Redesigning a helix and an edge strand to hold a greasy patch ringed by charge

The target is a DUF1828 domain-containing protein from Companilactobacillus mishanensis, and the site poses a mixed chemical problem. Its center is oily: F9, P10, F11 and I13 lie along a loop and strand, with L85, L89, L92 and V93 on and beside a helix. Around that patch sit charges of both signs: K14, D15, K18, K78, K81 and D82. A binder must cover the grease without stranding its own charges, and must meet each charged neighbor with something compatible.

Target sequence: MDEPEYLVFPFEIKDFGKIKMRLIRNKGMVTLSDEGKVQMYVKNNDISQSVISHFLEKYKVKQHGKELFVIVPENELKMAKDRLLQAILGILVN

The binder is a 76-residue minibinder. Its first strand runs beside the target's F9–K14 stretch, where I4 and I6 pair backbone to backbone with the target's K14 and E12. Its third helix carries I53, M56, I57, A60 and F61 over the oily patch, with E49 and Y52 near K81 and D82.

Starting binder sequence: RKKIIIIPFSEKEARKFVEEFKKDPEKFKKNQEELYEKIKKENDEEVVENIYILFMILDAFYEQLIKGEAEIIVVQ

The two are predicted to dock like this:
Amino acid sequence: MDEPEYLVFPFEIKDFGKIKMRLIRNKGMVTLSDEGKVQMYVKNNDISQSVISHFLEKYKVKQHGKELFVIVPENELKMAKDRLLQAILGILVN
Amino acid sequence: RKKIIIIPFSEKEARKFVEEFKKDPEKFKKNQEELYEKIKKENDEEVVENIYILFMILDAFYEQLIKGEAEIIVVQ
Repeated sequence: MDEPEYLVFPFEIKDFGKIKMRLIRNKGMVTLSDEGKVQMYVKNNDISQSVISHFLEKYKVKQHGKELFVIVPENELKMAKDRLLQAILGILVN
Repeated sequence: RKKIIIIPFSEKEARKFVEEFKKDPEKFKKNQEELYEKIKKENDEEVVENIYILFMILDAFYEQLIKGEAEIIVVQ
């Protein structure tokens, strides 16, 4: 069984940890996912869901359950990484 | 409680820029794009990406950093 592939960013936020994105490749598309970590932090810190919705809309990030993710063609991976990171950072500020 | 961002010291430029930001955040913000362009010319792509991410962090937490509601700790 193959191990999960992750993008790990070179910093840590106390009480959240490192920002890691699960990377899934399928038929020329890539999915980047926070695996629900941001929503867990949001609930533990009483951050308003309206804050989350704002940044998801701003950076075109999708949500399914607690999971925040983007799906793009593989050649757009760098832009998708930046979009998801910006959304996560914006939420974590609050 | 104060938000703490921990940046491992793996790049000399990262520590330098965090210190420059702390001295004069407004001036740093105004010069940030010019600084990034200089970094792109003078460094490996890996270093450039790390500095880009650092600048995204500084921009995202700008208001909290200048208010003292967040702090960046550059480790070792």

Every structure and every ranking here is computed, not measured, so experiments could tell a different story. Each trial is compared with the working design, the best one so far.

Trial 1 makes three substitutions, I5→E in the first strand plus M56→I and Q64→E in the third helix. Together they underperform the working design by a wide margin in silico, so it stays as it was. Binder residue 5 lies by the target's F11, E12 and I13, and E5 gains a backbone pairing with E12, while I4 and I6 lose theirs. I56 keeps L85 but loses Q86, and E64 loses a side-chain hydrogen bond to the backbone of V93. A new acid beside oily residues and E12 may contribute, but the three effects cannot be separated.

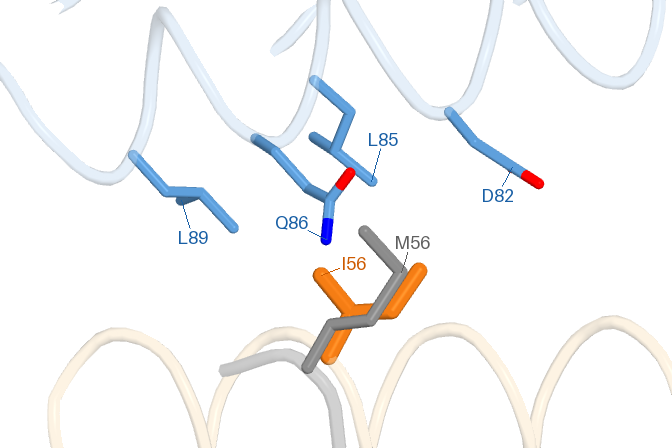
Binder M56→I, with the old side chain in gray, the new one in orange and the target's D82, L85, Q86 and L89 in blue. Only one of the repeated predictions is pictured each time, with dashes for its possible hydrogen bonds; the text counts only contacts that most of the models share.

Trial 2 tests F61→V, in the third helix. It underperforms in silico, and the working design is unchanged. F61 rests against the target's I13, L92 and V93; V61 reaches only V93. The likely reason is size: valine is still oily, but too small to cover the same patch.

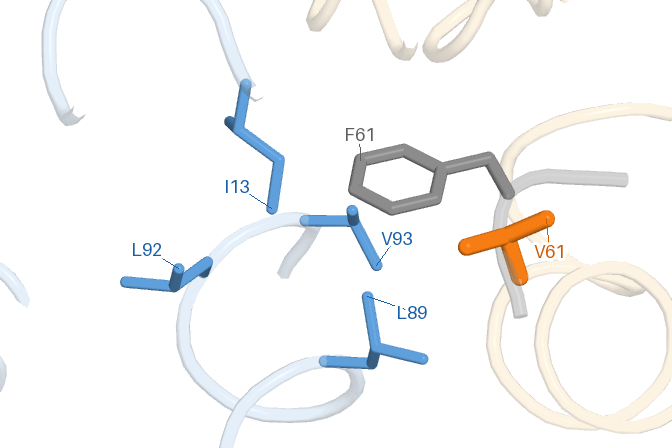
Binder F61→V beside the target's I13, L89, L92 and V93.

Trial 3 puts a polar side chain at the same place, F61→N. This one underperforms by a wide margin in silico, and F61 is retained. The model does not place N61 with confidence, so its contacts cannot be read. Still, asparagine is both smaller and more polar than phenylalanine, a poor match for oily I13, L92 and V93.

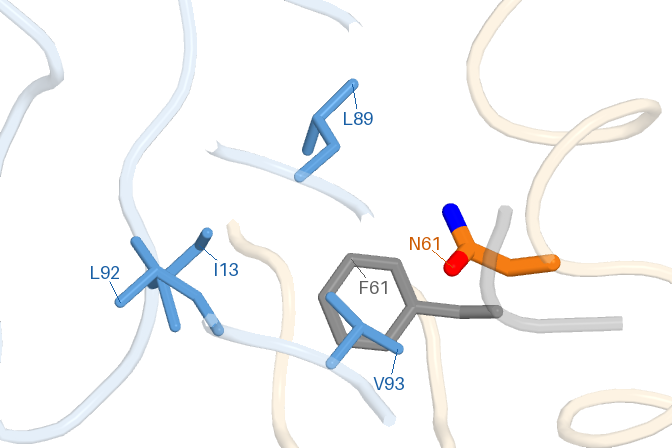
Binder F61→N beside the target's I13, L89, L92 and V93.

Trial 4 moves to the start of the third helix with E49→L. In silico the substitution underperforms, so E49 remains. E49 forms a salt bridge with the target's K81, although it also sits near the like-charged D82. L49 has no lasting contact with the target. Losing the attraction to K81 probably costs more than escaping D82 gains.

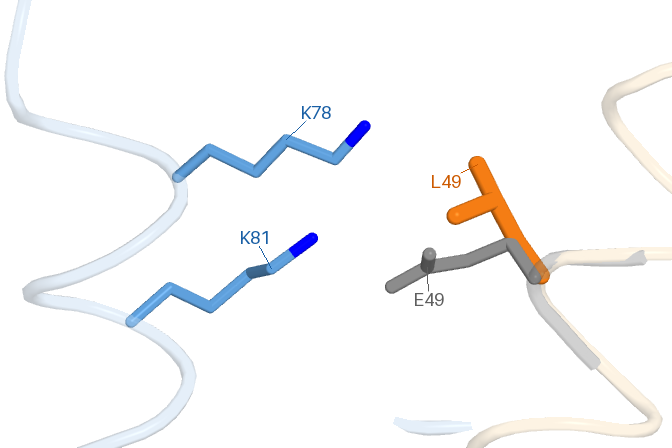
Binder E49→L near the target's K78 and K81.

Trial 5 tests Y52→K, one turn along from E49. It outperforms the working design in silico and replaces it. Y52 packs on the target's D82 and hydrogen-bonds to it; K52 forms a salt bridge with D82 instead, while lying close to the like-charged K81. A positive charge seems to suit D82 well enough to outweigh that crowding.

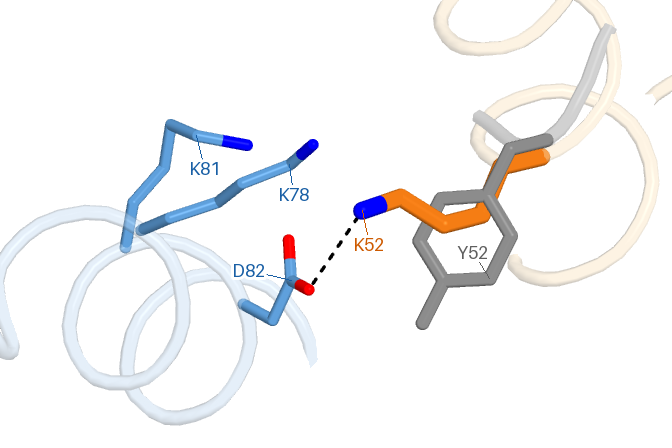
Binder Y52→K near the target's K78, K81 and D82.

Trial 6 keeps to that position with K52→Q. The result underperforms in silico, and K52 is kept. Q52 still hydrogen-bonds to the target's D82 and no longer crowds K81, but it carries no charge. The inference is that D82 rewards a full positive charge over a neutral polar group.

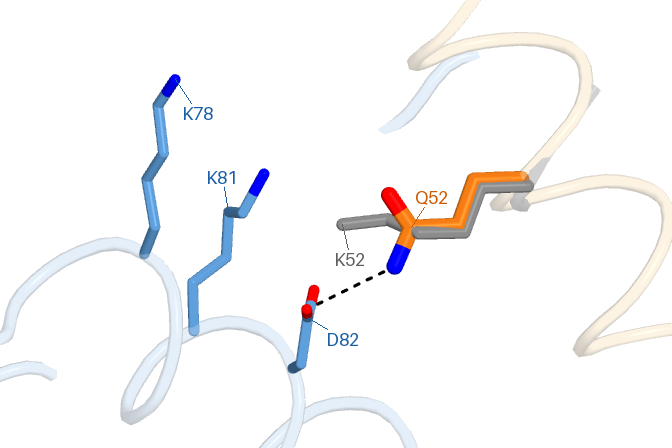
Binder K52→Q near the target's K78, K81 and D82.

Trial 7 returns to the first strand with I7→D. It underperforms in silico, leaving the working design in place. I7 makes only light contact with the target's P10 and F11, whereas D7 packs on P10, pairs with its backbone and forms a salt bridge with K18. Elsewhere, K3 loses side-chain hydrogen bonds to the target's Y41 and to the backbone of L92, and I4 loses its pairing with K14. Those losses may outweigh the new salt bridge.

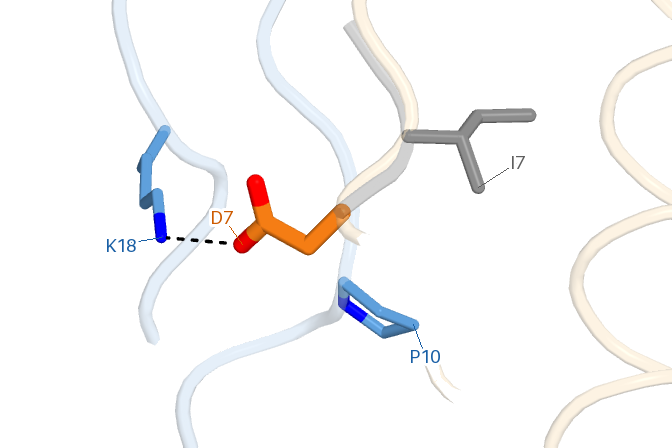
Binder I7→D near the target's P10 and K18, with the old binder laid onto the new pose.

Trial 8 combines I7→D with Y36→L in the second helix and N50→D in the third. The set underperforms by a wide margin in silico, and none of it is carried forward. D7 again pairs with the backbone of the target's P10, but this time makes no salt bridge with K18. Residue 36 touches nothing on the target before or after, and residue 50 only grazes P10 either way. The contacts do not show which substitution does the most harm.

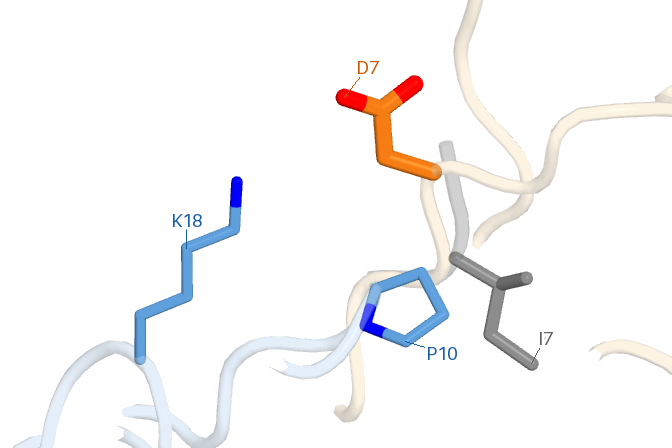
Binder I7→D near the target's P10 and K18, with the old binder laid onto the new pose.

Trial 9 joins R1→H in the opening loop, I7→F in the first strand and E49→V in the third helix. In silico the trio underperforms by a wide margin; the working design stands. F7 gains contact with the target's P10, F11 and K18, but H1 gives up R1's salt bridge with D15, and V49 gives up E49's with K81. The whole pose shifts as well. Lost charge pairing is a plausible factor, though no single substitution can be blamed.

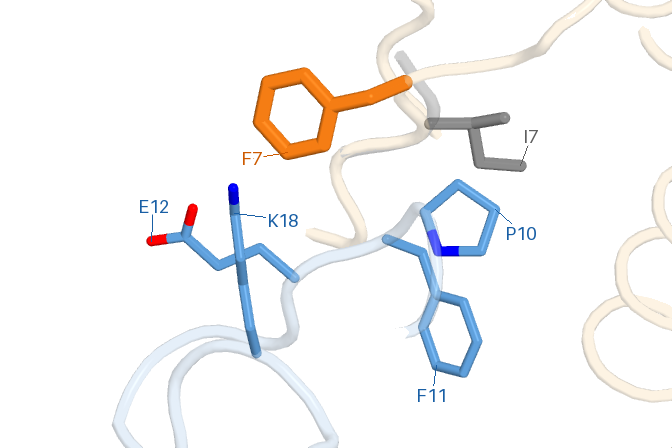
Binder I7→F near the target's P10, F11, E12 and K18, with the old binder laid onto the new pose.

Trial 10 reverses the charge at position 52 with K52→E. It underperforms in silico, so the lysine stays. E52 finds a salt bridge with the target's K78, but now sits beside D82, which shares its negative charge. Repulsion there, in place of K52's attraction, is the likely cost.

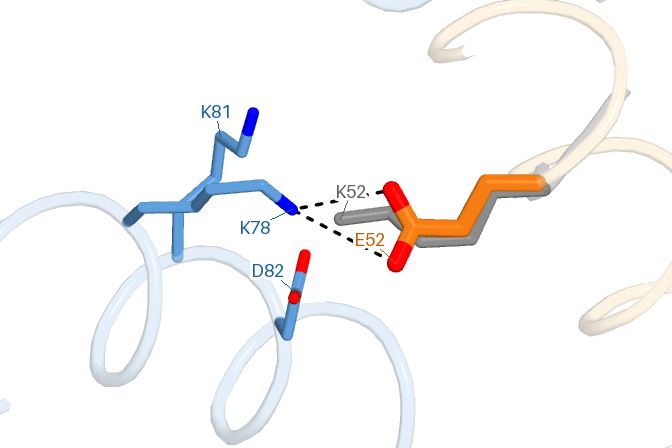
Binder K52→E near the target's K78, K81 and D82.

Trial 11 makes three substitutions near the front of the binder, I4→M + I6→N + P8→D. Together they outperform in silico and become part of the working design. M4 and N6 keep the backbone pairings of the residues they replace, with K14 and E12. The larger change is at position 8: P8 only packs on the target's P10, while D8 also pairs with its backbone and forms a salt bridge with K18, despite lying near the like-charged E12. The acid meeting K18 may help, but this trial alone does not isolate it.

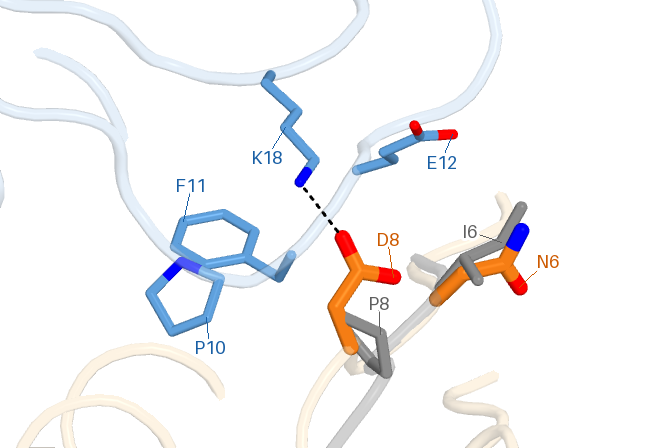
Binder P8→D and I6→N near the target's P10, F11, E12 and K18.

Trial 12 trims one strand residue, I7→V. The shorter side chain underperforms in silico, and I7 is kept. Both residues only skim the target's P10 and F11, while the binder's I53 trades contact with P10 for contact with L85. Valine offers slightly less oily surface, but these contacts do not really explain the drop.

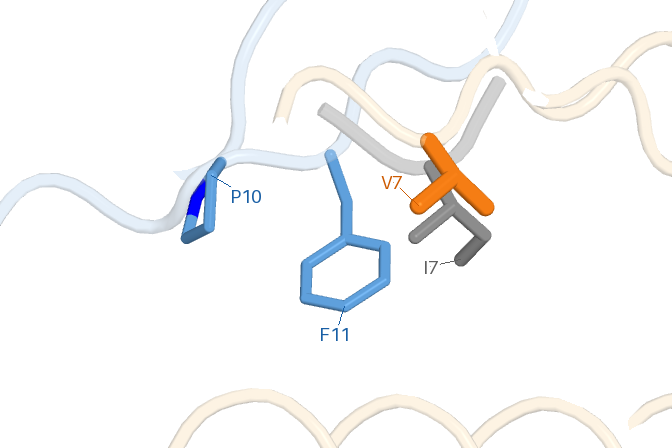
Binder I7→V near the target's P10 and F11.

Trial 13 undoes one piece of trial 11 with N6→I. In silico it performs on a par with the working design, which keeps N6. Either residue pairs backbone to backbone with the target's E12, although the binder's I5 loses its contact with I13. Since the backbone makes the bond, the side chain here probably matters little.

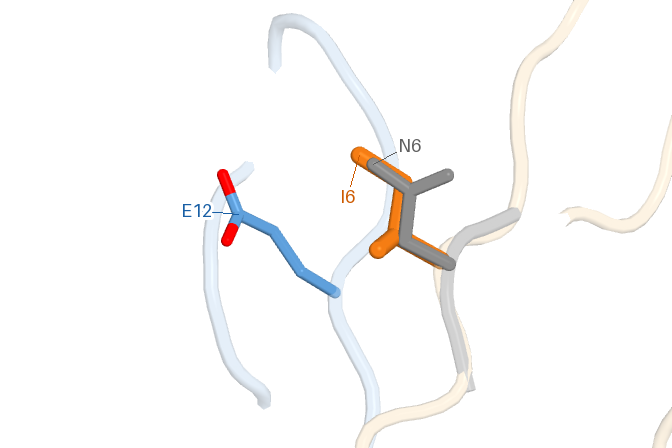
Binder N6→I near the target's E12.

Trial 14 undoes another piece, D8→P. It underperforms by a wide margin in silico, so D8 stays. P8 packs on the target's P10 and F11, but the backbone pairing with P10 and the salt bridge with K18 both disappear. This points to D8 as important to the gain in trial 11, probably because proline cannot supply the acid's charge.

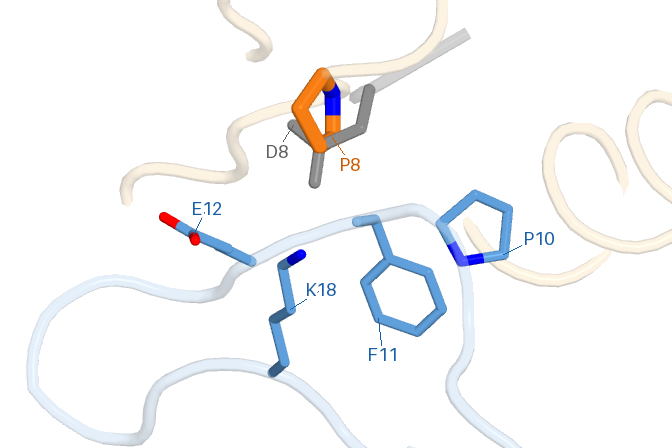
Binder D8→P near the target's P10, F11, E12 and K18.

Trial 15 tests S10→E, in the loop just after the first strand. It outperforms in silico and is carried forward. S10 has no lasting contact with the target; E10 packs on P10, pairs with its backbone and forms a salt bridge with K18, though E12 is a like-charged neighbor. The strand's pairing also shifts, with N6 now meeting K14 and D8 meeting E12. An acid within reach of K18 again looks favorable.

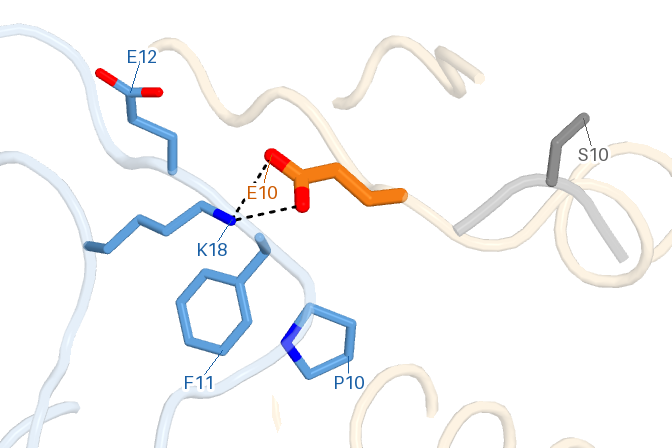
Binder S10→E near the target's P10, F11, E12 and K18, with the old binder laid onto the new pose.

Trial 16 combines R15→K in the first helix, D44→P in a loop and N50→D in the third helix. The combination underperforms in silico, and the working design is unchanged. Residues 15 and 44 do not touch the target in either version. D50 has a looser hold on the target's P10 than N50, and F61 loses L89, yet E45 and E49 gain salt bridges with K78. The contacts leave the cause open.

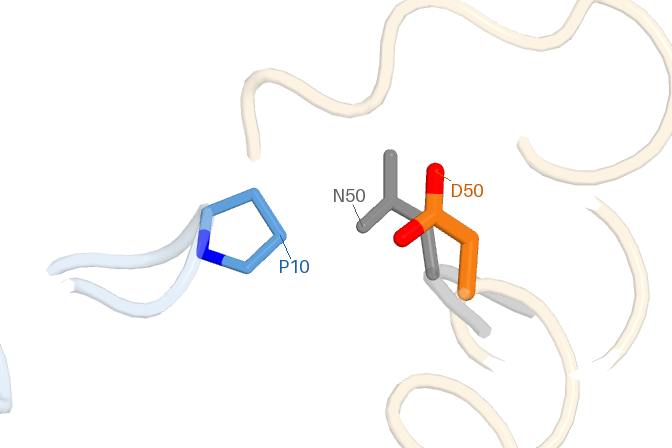
Binder N50→D near the target's P10.

Trial 17 tests F9→R, near the end of the first strand. It underperforms by a wide margin in silico, and F9 is retained. F9 packs on the target's P10 and F11; R9 has no lasting contact, and the pose shifts, with N6 returning to E12 and D8 losing its pairing there. Replacing an oily ring with a charged chain probably removes an anchor for the strand.

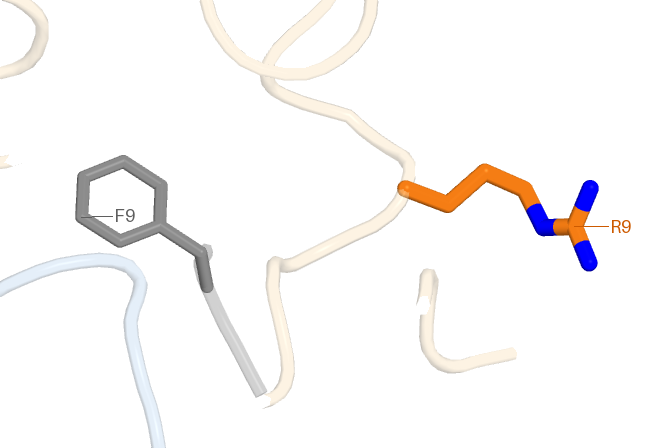
Binder F9→R, with the old binder laid onto the new pose and no target residue close enough to be drawn.

The best design overall is the one from trial 15. It carries I4→M, I6→N, P8→D, S10→E and Y52→K, and outperforms the starting binder by a wide margin in silico.

Final binder sequence: RKKMINIDFEEKEARKFVEEFKKDPEKFKKNQEELYEKIKKENDEEVVENIKILFMILDAFYEQLIKGEAEIIVVQ

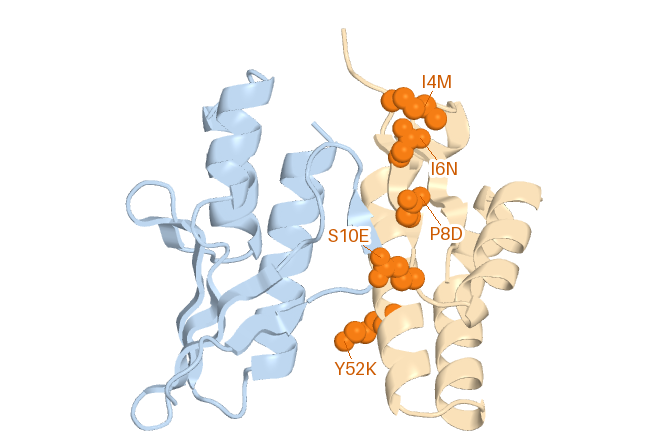
The whole final complex, with the target in pale blue, the binder in pale orange and the side chains that differ from the start as orange spheres.

What the predictions favor for this target is an oily core with well-matched charges at its rim. On the binder's third helix, F61 should stay large and oily against L89 and V93, since both valine and asparagine do worse. I53, M56, I57 and A60 also cover the patch, but were either left alone or, for M56, changed only alongside other residues. Position 52 favors lysine beside D82 over tyrosine, glutamine or glutamate. Position 49 favors an acid facing K81: leucine does worse alone, and valine appears only in a losing combination.

Along the first strand, F9 should remain oily and aromatic against P10 and F11, because arginine does much worse. Isoleucine is the best choice tried at position 7; valine and aspartate each do worse alone, while phenylalanine was tested only in company. Position 6 tolerates asparagine or isoleucine, as its backbone does the pairing. An acid near K18 is favored at position 10, and at position 8 aspartate far surpasses proline in the one direct comparison, made before E10 took over the contact with K18. An acid at position 7 did not pay, so placement matters as much as charge. The things to avoid are shrinking or polarizing the oily anchors, setting an acid at position 52 beside D82, and giving up the salt bridge to K81.